# Fitting a nanobody to a Rhodococcus DUF2384 protein

A helical surface that mixes greasy side chains with charged ones poses a chemical problem: a binder must cover the former without stranding the latter away from water. Our site, on a DUF2384 domain-containing protein from Rhodococcus, is such a surface. Every structure and binding verdict here comes from computation rather than experiment.

Target: MTESANSYSDIVSFKEELHQMFSWVSDTEAANLLYPNHSDAELRLESLRGEGALIRLPRGLNWEYPRFQFDLAAGAVIPIAAHANVDLKAETDPWGALAWWETPIRIAGAQTPLELLARGQLTTRLVDNLTAMRRQAM

Starting nanobody: QVQLVEYGGGSVQAGGYLRLSCVASGSTSGIGFMGWYRQAPGKERELVASILFERFTRYADSVKGRFTISRDNAKNTVYLQMNSLKPEDTAVYYCAAARLSDDEYQYWGQGTQVTVSS

The two are predicted to dock like this:
């Protein structure tokens, strides 16, 4: 086993552990959720992703999207999640965005942004403060 | 290009402690993964600890509970606090770094010797 193979295993394994902290939908599922009955649903999804509102990761030849970003009942992107993802530059830094969503926030009693989102307690002000602090620390 | 320089190696007796640091310089934007590897004479280089950003950590089983990795992104520095050192920890310790897009560490330091005597 070469040093490159060991390094590959560590980073890939690290990414896999972070990936496993989330639930995922396929690009087809996301497109059909957001754009039901549109023959160009996947093109519409790609245009929306290009605006920076959505995290996605490659999986083989396809893409997968974290499920938490969507309101499944409404068939829509959750607005505060979209706002946060734009601030996080999720289009160009999807792994950094994923890590942010699972990072405990000390001033929120060690709750993660994902936990706050689920409870309806994630606000634009908190997102803006936290993302500003992250950019300064990076 | 990214340059990594390790500090803090040396000789200690078993049961002692050392703190290693690694300072990254150059084009460090996008460096998400940093870690420590070690290589003892006649052995393969092995992961000791790694960190993603400042939060997500991994450790080799042999060092869990004794070593702590941490990172200060403002200083582009990663640290390894090594407590309860054993002779088996004797090795050259290498700092490594990778961008978020990488699947393997692309940048490596020259290494620093850690020697733990009985």
């Amino acid at each position: 086993m070469t040093e490159s193979a060991n390094s590959y295993s560590d980073i890939v394994s690290f990414k896999e552990e972070l990936h496993q902290m989330f639930s995922w939908v396929s690009d087809t599922e996301a497109a059909n959720l957001l754009y039901p009955n549109h023959s160009d649903a996947e093109l519409r999804l790609e245009s929306l992703r290009g605006e920076g509102a959505l995290i996605r990761l490659p999986r083989g030849l396809n893409w997968e999207y974290p499920r938490f970003q969507f309101d499944l009942a409404a068939g829509a992107v959750i607005p505060i999640a979209a706002h946060a993802n734009v601030d996080l530059k999720a289009e160009t830094d999807p792994w950094g965005a994923l890590a942010w969503w699972e990072t405990p926030i000390r001033i929120a009693g060690a709750q993660t942004p994902l936990e706050l989102l689920a409870r309806g307690q994630l606000t634009t002000r908190l997102v803006d403060n936290l993302t500003a602090m992250r950019r300064q620390a990076m | 290009q990214v340059q990594l320089v390790e500090y803090g190696g040396g000789s200690v007796q078993a049961g002692g402690y050392l703190r290693l640091s690694c300072v990254a310089s150059g084009s460090t934007s996008g460096i998400g993964f940093m870690g420590w590897y070690r290589q003892a004479p006649g052995k393969e280089r092995e992961l000791v600890a790694s960190i993603l950003f400042e939060r997500f950590t991994r450790y080799a089983d042999s060092v869990k509970g004794r070593f702590t990795i941490s990172r200060d992104n403002a200083k582009n520095t990663v640290y390894l606090q090594m407590n309860s050192l054993k002779p088996e920890d004797t090795a050259v310790y290498y700092c490594a770094a990778a961008r978020l897009s990488d699947d393997e560490y692309q940048y490596w330091g020259q290494g620093t010797q850690v020697t733990v005597s009985s």

Numbering runs sequentially along each chain, following no antibody scheme. Each variant is built from and compared with the parent, the best design so far.

## Serine 50 to arginine, tyrosine 105 to aspartate

Q: Binder Ser50 (CDR2) and Tyr105 (CDR3) both hydrogen-bond to target Asp10. The serine also touches target Phe14, and the tyrosine Ser7 and Ile11. What happens when both become charged?

A: The variant ranks worse, and the parent stays. No reliable binding arrangement emerges. Arginine may crowd the site, or aspartate may repel Asp10.

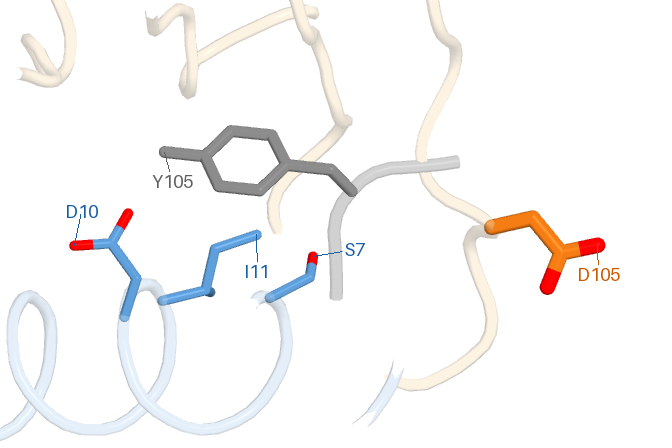
Tyrosine 105 to aspartate, overlaid on the parent's pose, with the old side chain gray, the new orange, and target Ser7, Asp10 and Ile11 blue. These views use one predicted model apiece and draw its polar contacts as dashes; a bond that most other predictions lack is treated as absent in the text.

## Glutamate 104 to proline

Q: In CDR3, Glu104 rests against target Ser7 and Tyr8. How does a rigid proline fare?

A: Predicted affinity is about unchanged, so the parent remains. Proline keeps the Tyr8 contact while the binder shifts, trading interactions in ways that may cancel out.

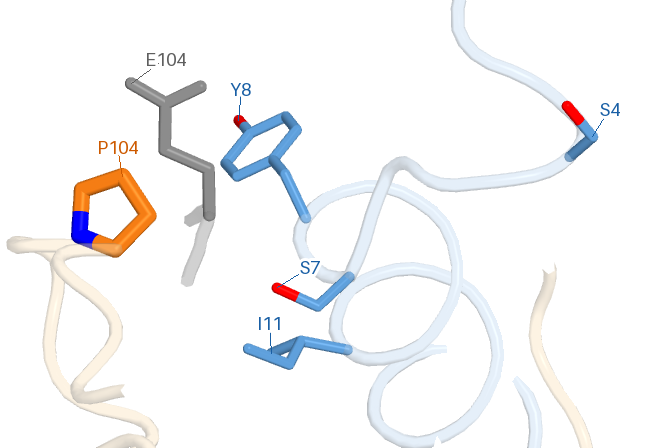
Glutamate 104 to proline, beside target Ser7 and Tyr8.

## Phenylalanine 53 to tyrosine, glutamate 54 to leucine

Q: In CDR2, Phe53 touches target Ala99 and Met138, while Glu54 has no consistent partner. What do tyrosine and leucine do here?

A: They rank about level with the parent and are dropped. Tyrosine meets target Gly96 and Ala99 and hydrogen-bonds to Arg134, while leucine reaches Thr103. New contacts need not bring a predicted gain.

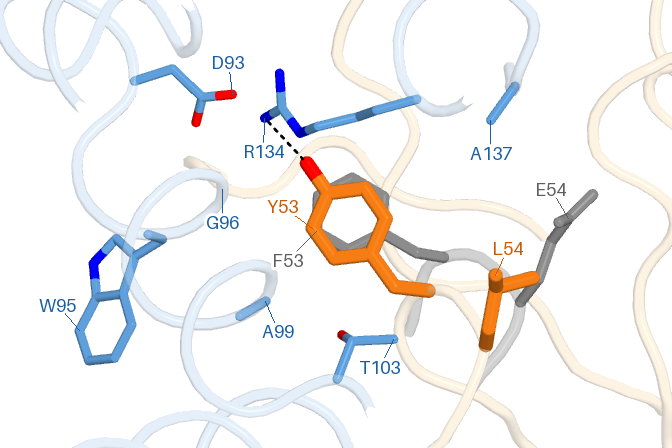
Phenylalanine 53 to tyrosine and glutamate 54 to leucine, near target Ala99, Thr103 and Arg134.

## Arginine 58 to tryptophan

Q: CDR2's Arg58 forms salt bridges with target Asp10 and Glu17, hydrogen-bonds to Ser13 and lies against Phe14. Does tryptophan suit this spot?

A: Predicted affinity falls, and arginine stays. The variant cannot be placed with confidence, plausibly because a bulky neutral ring cannot replace a positive charge between acids.

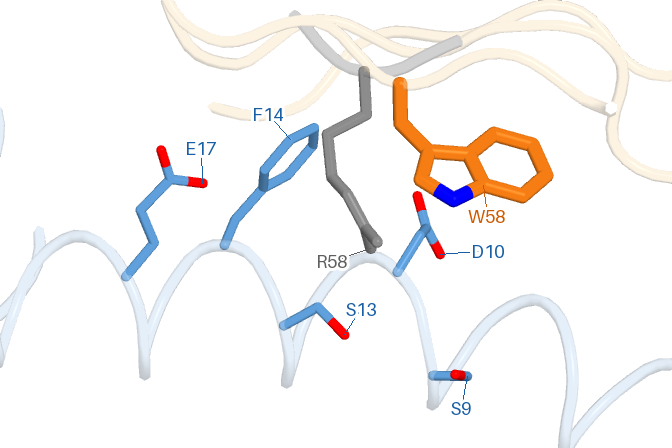
Arginine 58 to tryptophan, with target Asp10, Ser13, Phe14 and Glu17.

## Leucine 100 to phenylalanine

Q: Leu100 in CDR3 makes only a backbone hydrogen bond to target Lys15. Does switching its side chain to phenylalanine matter?

A: The predicted gain is large, and this becomes the parent. Phe100 keeps that bond and settles against target Asp93, Trp95, Gly96 and Ala99. Glycine's lack of a side chain probably leaves a hollow that a flat ring fills well.

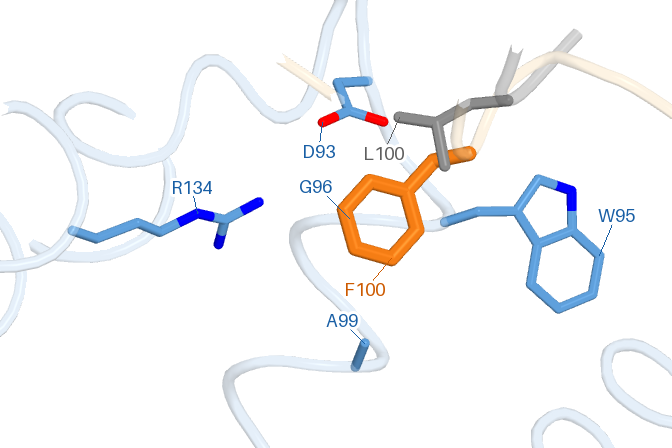
Leucine 100 to phenylalanine, with target Asp93, Trp95, Gly96 and Ala99.

## Serine 101 to glycine, tyrosine 105 to serine

Q: In CDR3, Ser101 grazes target Lys15, while Tyr105 engages target Ser7, Asp10 and Ile11. What if both shrink?

A: The variant comes out far behind in the prediction and is discarded. Gly101 gains a backbone hydrogen bond to Lys15, but Ser105 holds no lasting contact. Losing the tyrosine ring is the likely cost, though glycine's flexibility could contribute.

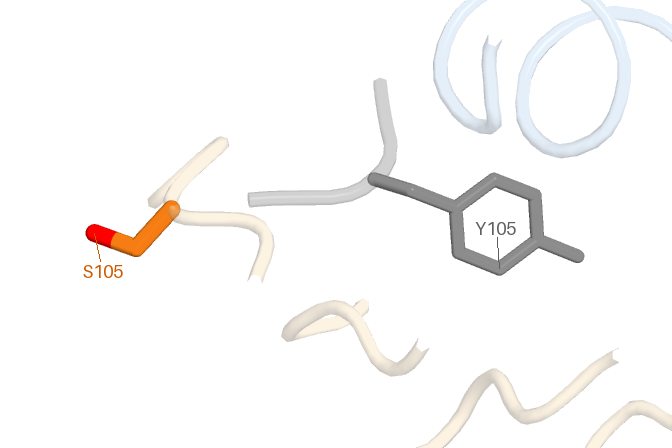
Tyrosine 105 to serine, with the parent overlaid on the new pose and no target residue near enough to draw.

## Phenylalanine 56 to valine

Q: CDR2's Phe56 sits against target Phe14 and Met21. How does the smaller valine compare?

A: It is expected to reduce affinity, so phenylalanine stays. Valine retains Phe14 but misses Met21, presumably burying less nonpolar surface.

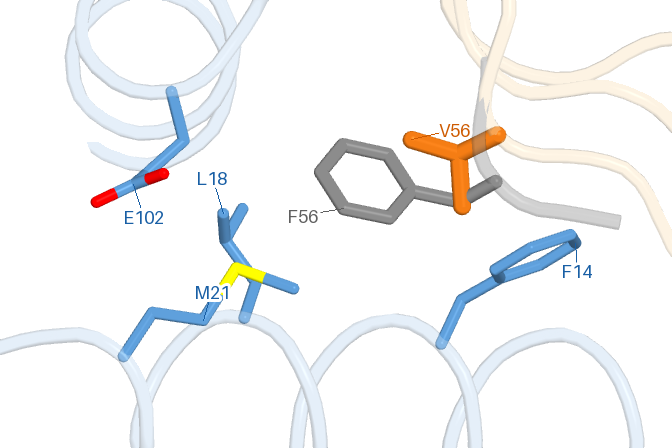
Phenylalanine 56 to valine, near target Phe14, Leu18 and Met21.

## Leucine 52 to phenylalanine

Q: Leu52, also in CDR2, touches target Phe14. What does an aromatic ring change?

A: The ranking hardly moves, and leucine is retained. The ring additionally reaches target Leu18 and Ala99, but leucine may already fill this space adequately.

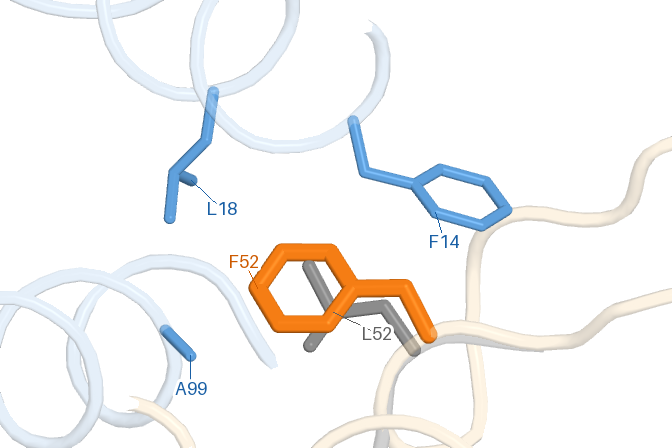
Leucine 52 to phenylalanine, near target Phe14, Leu18 and Ala99.

## Phenylalanine 53 to isoleucine

Q: In the current parent, CDR2's Phe53 contacts target Thr103 and Arg134. What follows from a branched isoleucine?

A: Predicted affinity rises sharply, making this the new parent. Ile53 touches only Thr103, so the contacts do not explain the result. A compact side chain may simply fit with less strain.

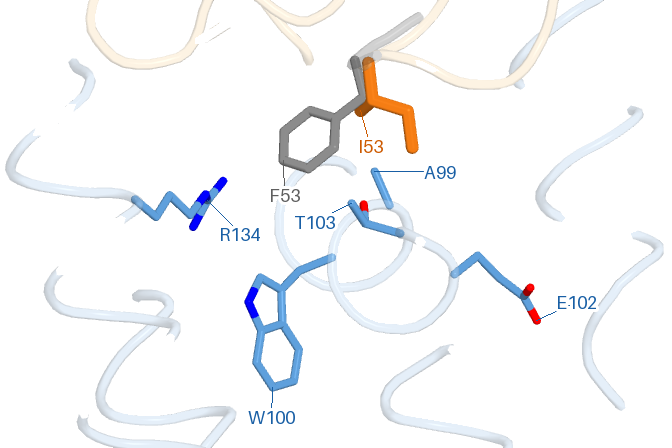
Phenylalanine 53 to isoleucine, with target Ala99, Thr103 and Arg134.

## Phenylalanine 100 to histidine

Q: Binder Phe100 now covers target Trp95, Gly96 and Ala99. How does histidine's smaller, polar ring perform?

A: The prediction is roughly a tie, leaving the parent in place. Histidine loses Ala99 but keeps Trp95, Gly96 and the backbone bond to target Lys15, suggesting that a flat shape matters here.

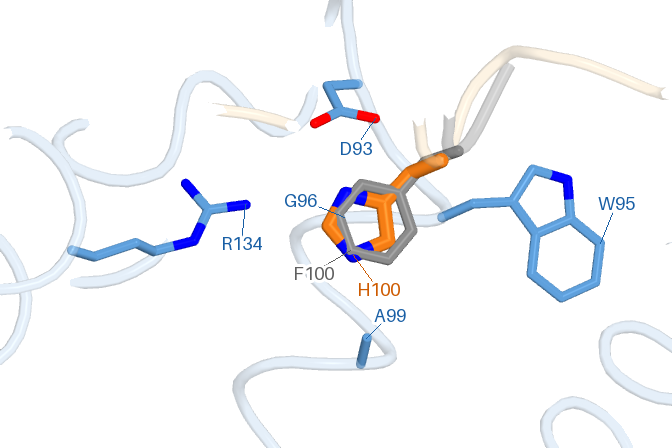
Phenylalanine 100 to histidine, beside target Trp95, Gly96 and Ala99.

## Phenylalanine 33 to lysine, arginine 55 to tyrosine

Q: Phe33 (CDR1) nestles among target Ile11, Phe14 and Lys15. Arg55 (CDR2) bonds to both the charge and backbone of target Glu102 and touches Pro104. What if ring becomes charge and charge becomes ring?

A: The pair ranks far worse and is rejected. No dependable model of the complex results. Burying lysine among greasy groups, losing the salt bridge, or both could be responsible.

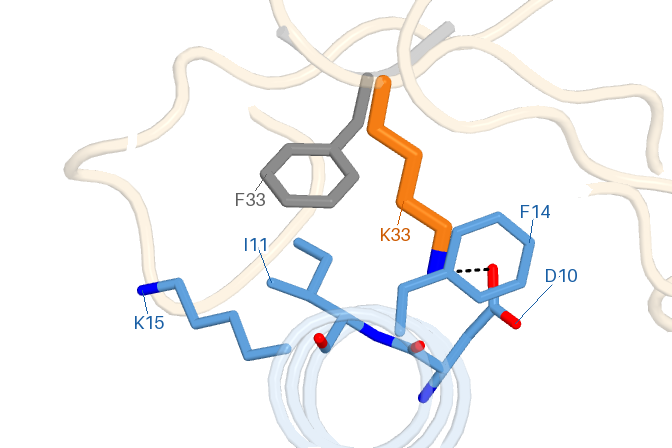
Phenylalanine 33 to lysine, with target Ile11, Phe14 and Lys15.

## Serine 29 to glutamine, phenylalanine 100 to tyrosine

Q: Ser29 (CDR1) only brushes target Met138, while binder Phe100 lies on target Trp95, Gly96 and Ala99. What do a longer amide and an added hydroxyl bring?

A: This variant comes out ahead in the prediction, and both mutations carry forward. Gln29 skims target Ala137, Tyr100 keeps the ring's contacts, and binder Ile31, Met34 and Asn73 pick up target Met138. Those additions may help, but neither mutation can be credited alone.

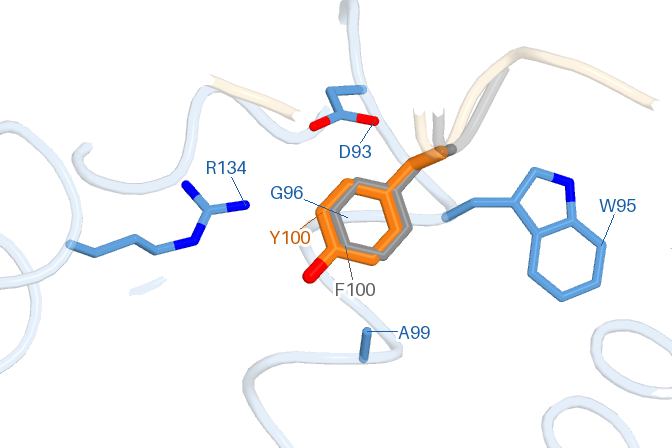
Phenylalanine 100 to tyrosine, beside target Trp95, Gly96 and Ala99.

## Arginine 55 to alanine, tyrosine 100 to valine

Q: Binder Arg55 pairs with target Glu102, and binder Tyr100 covers target Trp95, Gly96 and Ala99. How do small nonpolar replacements fare?

A: Predicted affinity falls steeply, so the parent stands. Ala55 touches target Thr103 without a salt bridge, and Val100 meets target Asp93 and Trp95 but leaves Gly96 and Ala99. Either loss could matter.

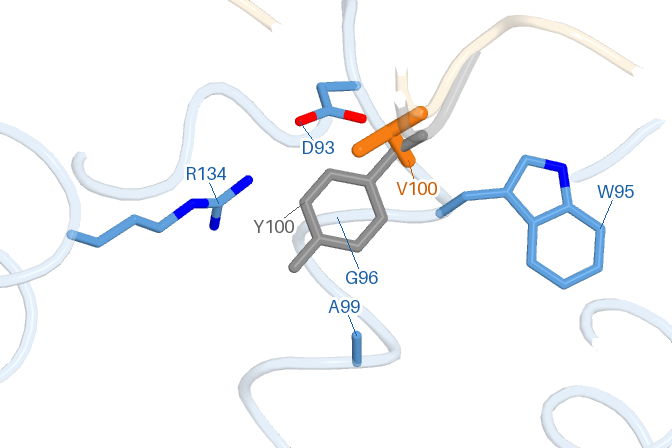
Tyrosine 100 to valine, near target Asp93, Trp95, Gly96 and Ala99.

## Isoleucine 31 to valine, tyrosine 100 to aspartate

Q: Ile31 (CDR1) leans on target Met138, and binder Tyr100 on the target's Trp95 patch. What comes of trimming one and making the other acidic?

A: A large predicted loss follows, and neither is kept. Val31 loses its contact. Asp100 hydrogen-bonds to the backbone of target Trp95 and Gly96 but sits near Asp93, where repulsion and the cost of shedding water may outweigh those bonds.

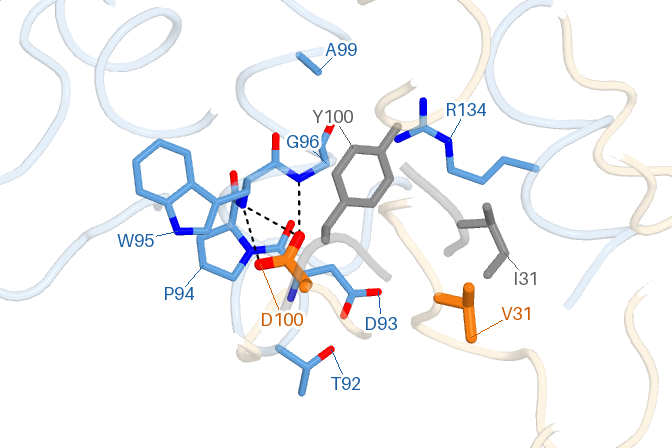
Tyrosine 100 to aspartate and isoleucine 31 to valine, with target Asp93, Trp95 and Gly96.

## Glutamate 104 to tyrosine

Q: CDR3's Glu104 now touches just target Ser7. What does tyrosine do there?

A: Predicted affinity holds about steady, and the parent is kept. Tyrosine adds contact with target Tyr8, yet, as with proline, the position appears tolerant.

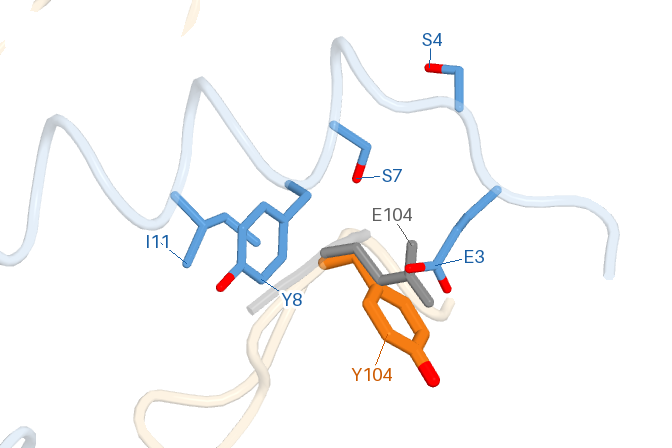
Glutamate 104 to tyrosine, beside target Ser7 and Tyr8.

## What this target wants from a binder

The best design ranks far better than the start and carries serine 29 to glutamine, phenylalanine 53 to isoleucine and leucine 100 to tyrosine.

Final nanobody: QVQLVEYGGGSVQAGGYLRLSCVASGSTQGIGFMGWYRQAPGKERELVASILIERFTRYADSVKGRFTISRDNAKNTVYLQMNSLKPEDTAVYYCAAARYSDDEYQYWGQGTQVTVSS

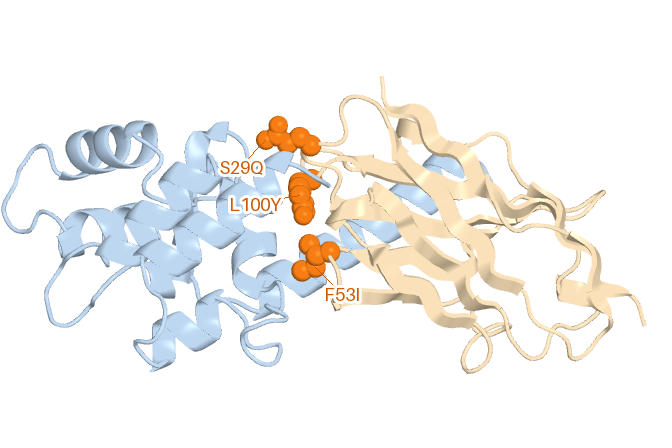
The final complex, with the target pale blue, the binder pale orange and side chains that differ from the start as orange spheres.

The predictions favor an aromatic ring at binder position 100, over target Trp95 and Gly96, and compact isoleucine at 53, beside target Thr103. They favor keeping hydrophobic binder residues Phe33, Leu52 and Phe56 around target Phe14. In the preferred model, the target's acids also have partners: Asp10 takes hydrogen bonds from binder Ser50 and Tyr105, Glu17 pairs with binder Arg58, and Glu102 with binder Arg55.

The predictions argue against shrinking binder Phe56 or exchanging Arg58 for a bulky neutral ring. Less certainly, because these mutations come in pairs, they disfavor charges at binder positions 33, 50, 100 and 105, and small side chains at 55, 100 and 105.